Designing a minibinder against a phage tail assembly chaperone

A tyrosine on a loop stands out in the otherwise mostly helical binding site of our target, the phage tail assembly chaperone (TAC) from Bacillaceae. Its ring offers a flat packing surface, with acidic residues on one side and hydrophobic ones on another.

Target sequence: MQIILKEKNQDGERQEKIYTTGHVSGFYFRKVNEFDETIDYSDIDVEQMDTLVGFVCDVFDNQFDTNQFYDGIPSHEVISSITDVFVYVRTGKTPKELDKEKQEAEEGNETGKQ

The starting minibinder has 71 residues: NSANLEFPPLFSLIVLFLPWLLRKGRRAGKSLEEVIEEVVDIVLSKYYGTDDPEDVDYAREVARFAYEVLQ

Folding the sequences together gives this model.
């Protein structure tokens, strides 16, 4: 799984940097289940947001920290970036990969009745 | 599919809410169908601003798929 951060260079210009997950430990699956019991996703406060962003950093082996994430991610993509990581941790697949699998299953087995 | 409800972002938002609402719904005695309606309602109202029946029907389909994937 990859995340793109728009990082400032020495001249203050934004450059894209791509980070990739390595091995995603089963401890992250456990942690996502813990969040499901403790966080009200309809009303996330700043402390909870920092916790979720810290989790994203952990999944990426801390190749970036929370300040780098908040600075580098577009503001409108913060929630979607976190949720894409959750999907990956739960399934081993990105939302795009799951969409492709769903479409291929429907095309290869169009009867739907079986 | 609705052109405004692309699967990847819709699925991600549903996966964010669905496990949390399933746990709360089980404690409250809600059926799976009641929880799915709640997830769909929250996601479509909060992130899409739609109650169009076609969008609702699609979001239910995505939510059922998400449930099966998360088993």
């Amino acid at each position: 799984m990859q995340i793109i951060l728009k990082e400032k260079n020495q001249d203050g210009e934004r450059q894209e940097k791509i980070y990739t997950t390595g091995h995603v430990s089963g401890f992250y699956f456990r942690k996502v289940n813990e969040f499901d019991e403790t966080i009200d996703y309809s009303d996330i406060d700043v402390e909870q947001m920092d916790t979720l962003v810290g989790f994203v950093c952990d999944v990426f082996d801390n190749q970036f920290d929370t300040n780098q994430f908040y600075d580098g991610i577009p503001s409108h993509e913060v929630i979607s970036s976190i949720t894409d990581v959750f999907v990956y941790v739960r399934t081993g697949k990105t939302p795009k990969e799951l969409d492709k699998e769903k479409q291929e299953a429907e095309e290869g087995n169009e009867t739907g009745k079986q | 599919n609705s052109a405004n409800l692309e699967f990847p972002p819709l699925f991600s938002l549903i996966v964010l809410f669905l496990p949390w609402l399933l746990r709360k719904g089980r404690r409250a005695g809600k059926s799976l169908e009641e929880v799915i309606e709640e997830v769909v309602d929250i996601v479509l109202s909060k992130y899409y601003g739609t109650d169009d029946p076609e969008d609702v029907d699609y979001a239910r389909e995505v939510a059922r798929f998400a449930y099966e994937v998360l088993q």

Binder helix 1 supplies most of the starting contacts, including those with that tyrosine, target Y41, and helix 3 adds others. All structures and binding changes here are computed predictions, not measurements. Each trial mutates the reference, meaning the best design so far, and is compared with it. Mutated positions always belong to the binder.

1. We begin with L16Y/F17L/W20Y/E61I. On helix 1, L16, F17 and W20 all touch target Y41, while E61 on helix 3 forms a salt bridge with target K102. The modelled interface deteriorates, and no reliable pose emerges. Changing three partners of the tyrosine at once may be responsible.

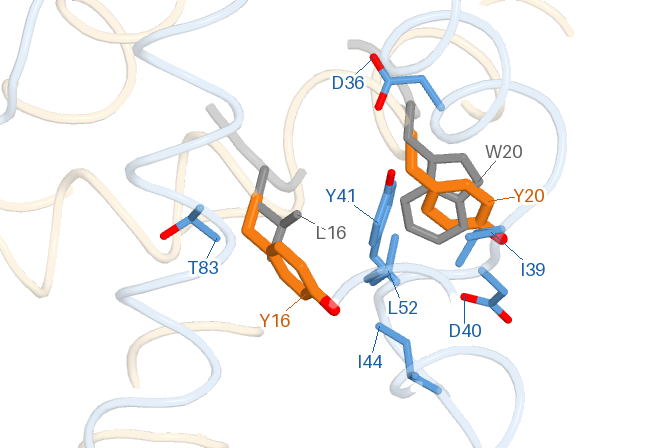
L16Y/W20Y near target D40, Y41 and T83, with old side chains gray, new ones orange and target residues blue. The close-ups each come from a single predicted structure, whose polar contacts are dashed; the description keeps to bonds found in a majority of the models.

2. In F11Y/L16A/P19W/F65Q, the old F11 lies against target V87 and L98, L16 against target Y41, T83 and F86, P19 against target R90, and F65 against target K102. The set is predicted to be damaging. The binder cannot be placed with confidence, so lost hydrophobic packing is only a guess.

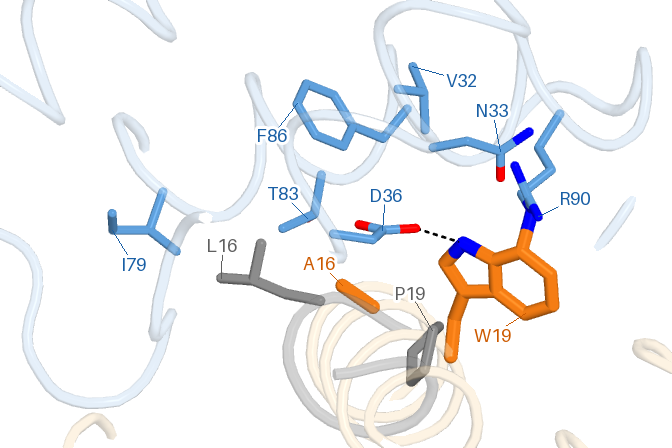
L16A/P19W among target T83, F86 and R90.

3. L16M/Y47A/L70R spans three helices: L16 sits beside target Y41, Y47 grazes target I79, and L70 rests on target R90. The modelled interface deteriorates. Its geometry is uncertain, although an arginine placed near target R90 could be repelled.

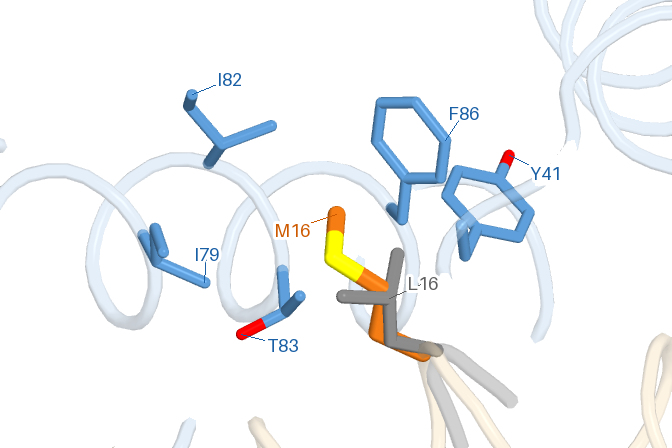
L16M beside target Y41, T83 and F86.

4. Next comes F11V/L16F/Y47F/R64Y. F11 contacts target V87 and L98, and L16 contacts target Y41, T83 and F86, whereas Y47 and R64 have little or no contact. The modelled interface improves, and this design becomes the reference. Binder V11 keeps target L98, while F16 keeps the leucine's partners and adds a backbone hydrogen bond to target R90. Neither F47 nor Y64 touches the target steadily. A phenyl ring plausibly suits the two target aromatics, but no mutation is isolated here.

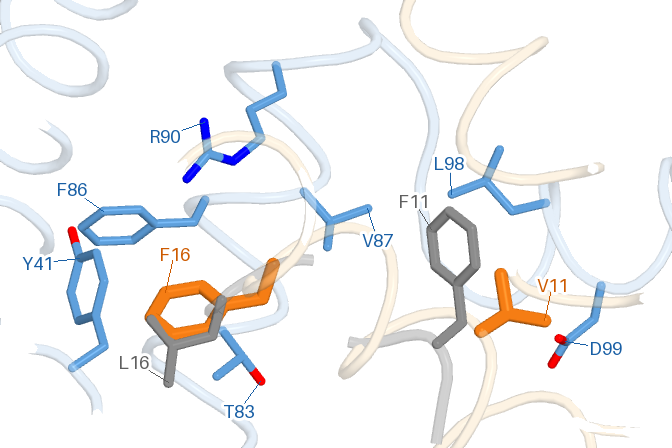
L16F/F11V with target Y41, F86, R90 and L98.

5. Consider P8Y/F17V/W20V/E61W. P8 brushes target D99, F17 touches target Y41, W20 covers target D36 and the loop from I39 to S42, and E61 lies near the like charge of target E106. The combination is predicted to be severely damaging. No dependable pose remains, perhaps because two valines cannot cover the loop as the rings do.

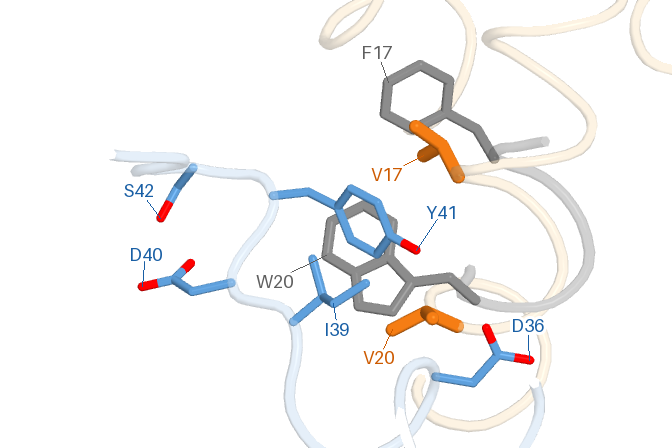
W20V/F17V at target D40, Y41 and S42.

6. P8Y/V11H/R23N alters P8 near target D99, V11 on target L98, and R23, which hydrogen-bonds to target N33 and pairs with target E37. Here the modelled interface deteriorates sharply. With the binder's placement unresolved, contacts cannot tell us why.

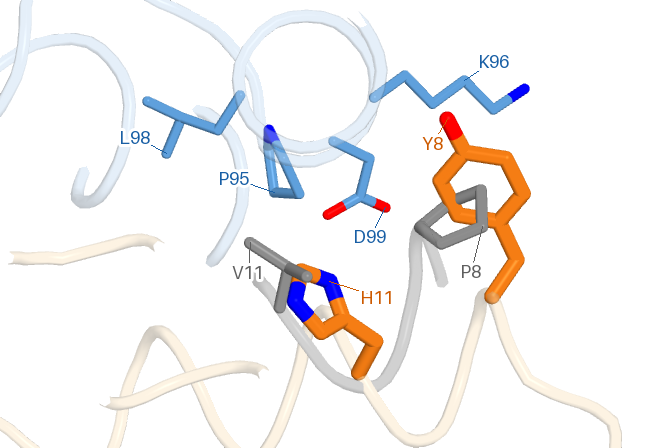
P8Y/V11H near target P95, L98 and D99.

7. F16L/F17Y/A28S changes two rings that touch target Y41, plus A28, which has no stable contact. It is predicted to be tolerated, and the reference stays. Binder L16 meets target Y41, T83 and F86 without the backbone bond to target R90, while Y17 hydrogen-bonds to the backbone of target Y41. A loss and a gain may cancel.

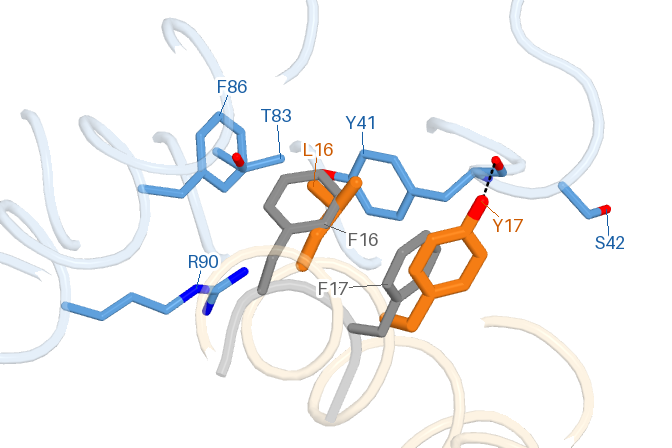
F16L/F17Y around target Y41, F86 and R90.

8. R23Q alone removes the charge from the partner of target N33 and E37. The modelled interface holds level, and the mutation is not kept. Binder Q23 still lies against target E37 and hydrogen-bonds to its backbone, suggesting that the salt bridge is dispensable.

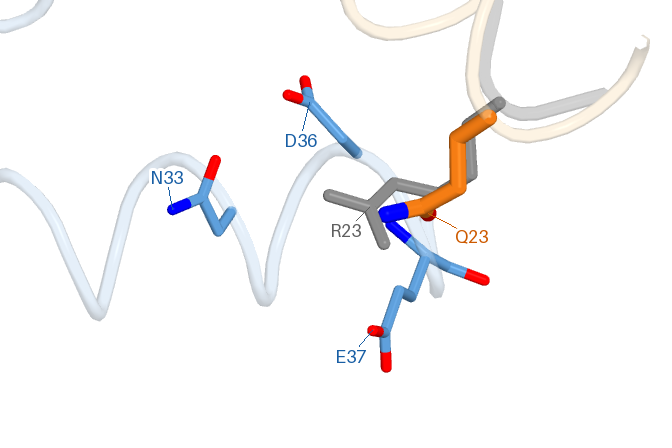
R23Q beside target N33, D36 and E37.

9. S12Y enlarges a small helix 1 residue that touches target P95. This is predicted to be damaging. Binder Y12 reaches target D84, V87, P95 and L98, but binder V11 loses target L98 and binder V62 loses target K102. The ring probably wins its contacts at the expense of existing packing.

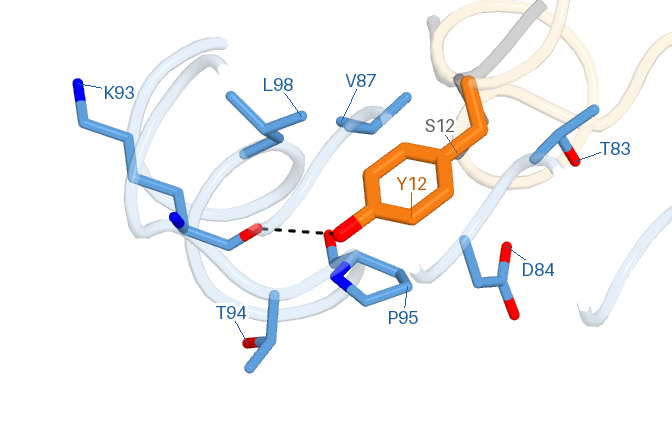
S12Y among target D84, V87, P95 and L98.

10. In F7Y/V15F/F16M/V69A, F7 starts on target D99, V15 on target V87, F16 beside target Y41, and V69 on target T91 and L98. The modelled interface deteriorates. Binder Y7 moves to target H76, M16 preserves the old contacts, and F15 reaches the two residues that A69 gives up. Bulk on helix 1 may be a poor substitute for contact from helix 3.

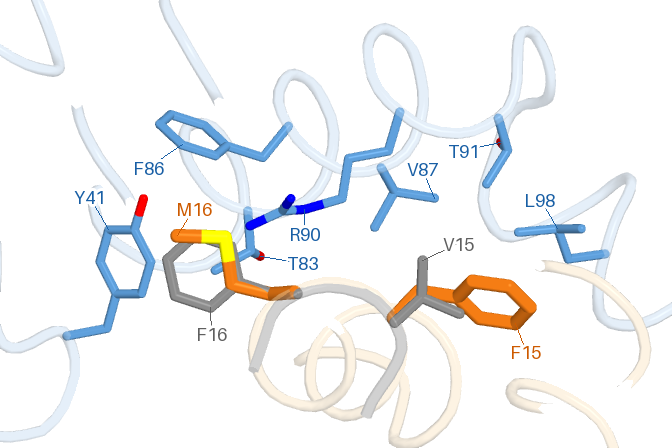
F16M/V15F with target Y41, V87, T91 and L98.

11. F7L replaces the ring resting against target D99. The swap is predicted to be tolerated, leaving the reference in place. Binder L7 has no lasting target contact, so the ring seems to contribute little in this design.

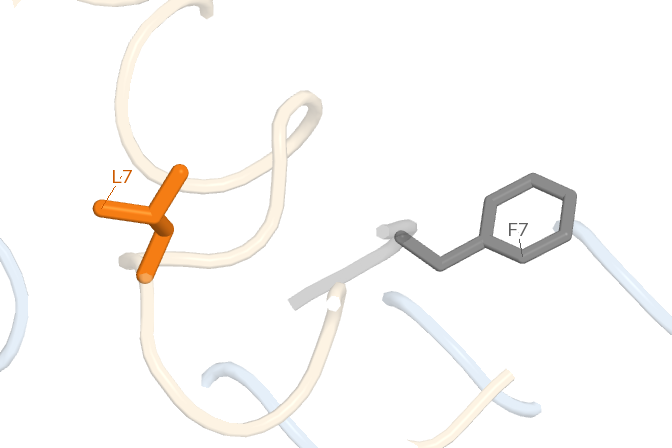
F7L, with the old binder laid onto the new pose and no target residue close enough to draw.

12. P8Q/P19A/E61Y acts on P8 at the edge of target D99, P19 against target R90, and E61 near target E106. The modelled interface improves greatly, giving a new reference. Binder Q8 hydrogen-bonds to target D99 and the backbone of target P95, A19 stays on target R90, and Y61 hydrogen-bonds to target E106. Offering donors to two acids while removing a charge repulsion is a likely explanation.

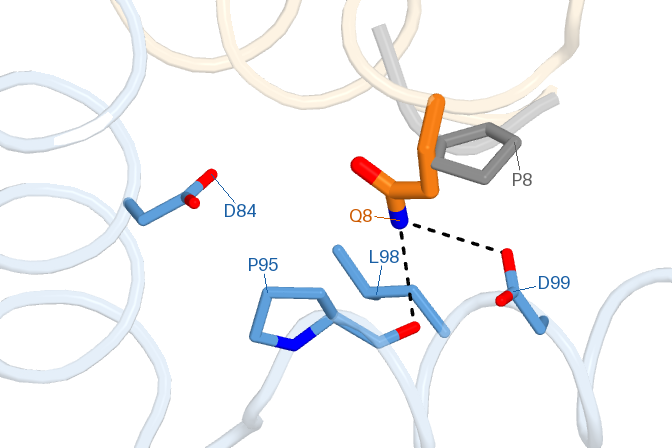
P8Q beside target P95, L98 and D99.

13. With F17L/R27H/Y58D, we change F17 on target Y41, R27 in a salt bridge with target E37, and Y58, which skims target K102. The result is predicted to be highly damaging. Binder L17 scarcely reaches the tyrosine, and H27 and D58 have no steady partners. Lost ring packing may matter more than the salt bridge, which also disappears in the tolerated trials 7, 8 and 11.

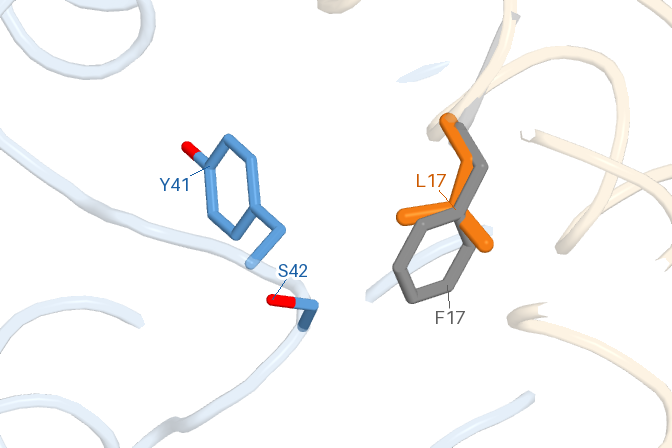
F17L next to target Y41 and S42.

14. Take F7A/A19M/R23Y/K24R. F7 now spans target L98, D99 and K102, A19 touches target R90, R23 engages target N33 and E37, and K24 bonds to the backbone of target D36. The modelled interface deteriorates steeply. Binder A7 loses contact and R24 nearly does, while M19 and Y23 stay on target R90 and E37, respectively. Binder Q8 and Y61 lose their hydrogen bonds, so the harm may spread beyond the mutated sites.

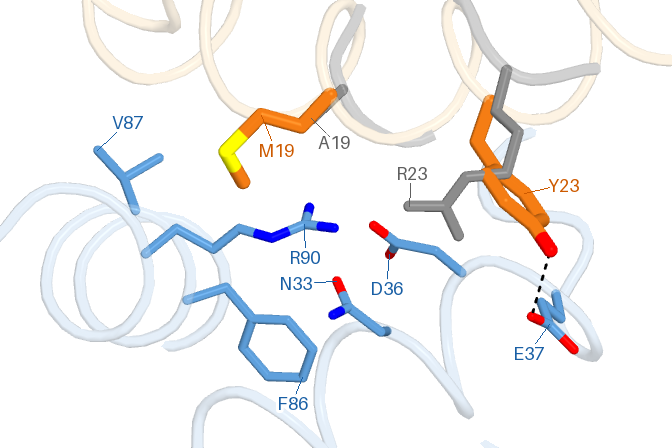
A19M/R23Y near target N33, E37 and R90.

15. A19P restores proline where alanine touches target R90. It is predicted to be advantageous and joins the reference. Binder P19 has the same partner, but binder Q8, V11 and S12 gain contacts with target K96, P95 and T83, respectively, as a few others are lost. Proline may adjust how helix 1 lies. By implication, the gain in trial 12 comes from P8Q, E61Y or both.

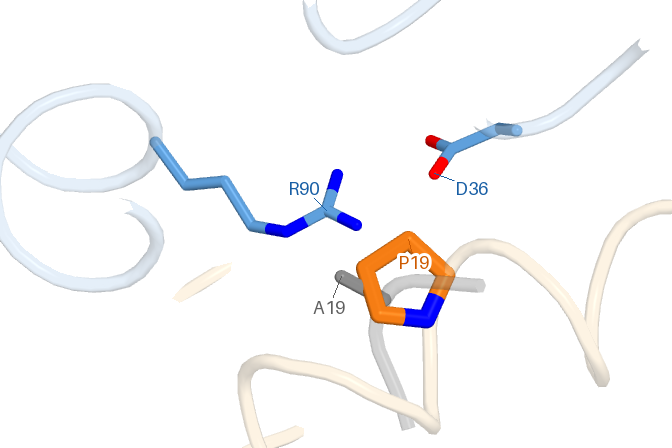
A19P with target D36 and R90.

16. V11S puts a hydroxyl where valine meets target P95. This single mutation is predicted to be severely damaging. Binder S11 finds no stable partner, and its neighbour S12 loses hydrogen bonds to target T83 and the target D84 backbone. A small hydrophobic contact apparently helps seat this stretch of helix.

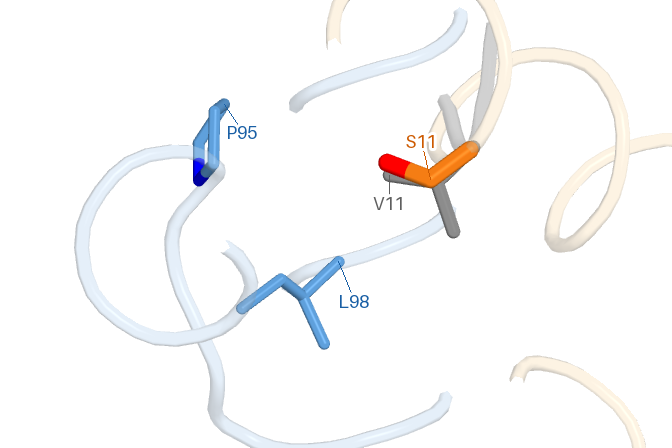
V11S near target P95 and L98.

17. V15W/F16W/F17V/F65E replaces V15 on target V87 and R90, F16 and F17 on target Y41, and F65 on target L98 and K102. The modelled interface deteriorates greatly, and the pose shifts. Binder W15 meets target T83 and V87, W16 reaches target L52 and I79, V17 stays on the tyrosine, and E65 pairs with target K102. Binder F7 loses its partners, perhaps because the tryptophans displace helix 1.

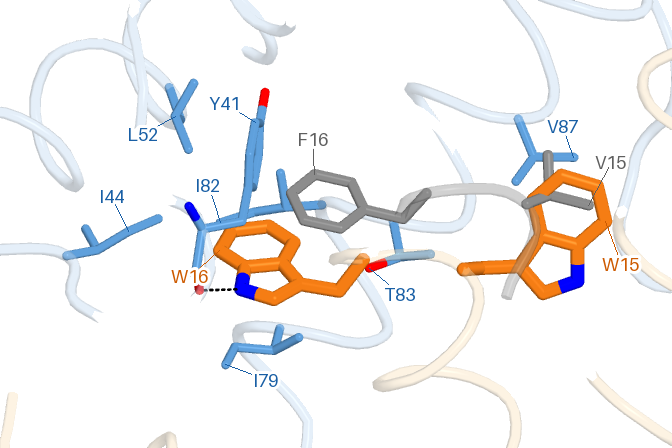
F16W/V15W among target Y41, L52, I79 and V87.

18. F7S/V15A/F16Y/F65A changes F7 and F65, both on target L98 and K102, along with V15 on target V87 and F16 beside target Y41 and F86. Together these are predicted to be very damaging. No trustworthy pose results, and the loss of so much hydrophobic surface is a plausible cause.

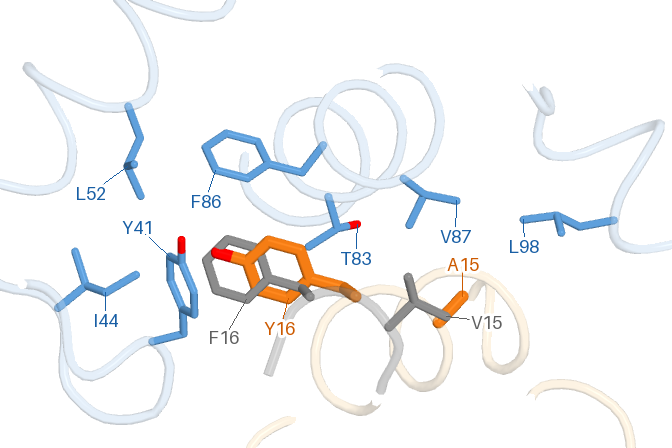
F16Y/V15A with target Y41, F86 and V87.

The best design is the reference from trial 15, which differs from the start by P8Q/F11V/L16F/Y47F/E61Y/R64Y. Its modelled interface is greatly improved and is predicted with confidence.

Final sequence: NSANLEFQPLVSLIVFFLPWLLRKGRRAGKSLEEVIEEVVDIVLSKFYGTDDPEDVDYARYVAYFAYEVLQ

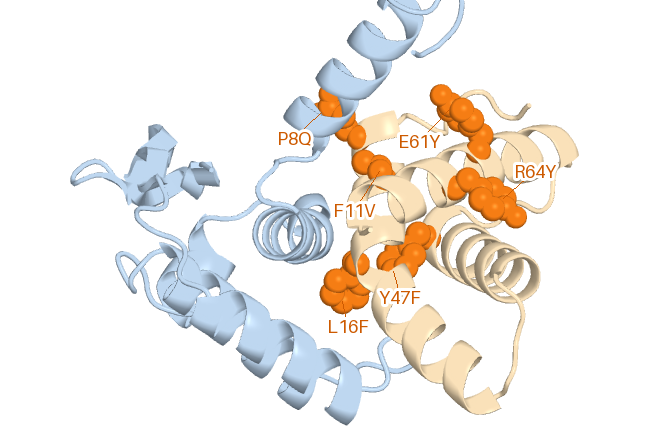
The whole final complex, with the target pale blue, the binder pale orange and side chains that differ from the start as orange spheres.

What does this target want? Around target Y41, the predictions favor an aromatic cluster of binder F16, F17 and W20, although leucine at 16 with tyrosine at 17 is tolerated. Along the rest of helix 1 they favor compact side chains: hydrophobic V11 on target P95, polar S12 at target T83 and D84, and P19 on target R90, each supported by a single mutation. Binder V15 on target V87 fits this pattern, on less direct evidence.

The predictions also favor neutral hydrogen-bond donors, binder Q8 and Y61, opposite target D99 and E106. Nearby, binder F7 and F65 cover target L98 and K102, though leucine at 7 is tolerated in an earlier reference. Binder position 23 appears not to need its charge. The changes to avoid, as modelled, are a bulky ring at 12, serine at 11, and combinations that enlarge position 15 or strip the rings from 17 and 20. A larger side chain can touch more of the target and still give a poorer predicted interface.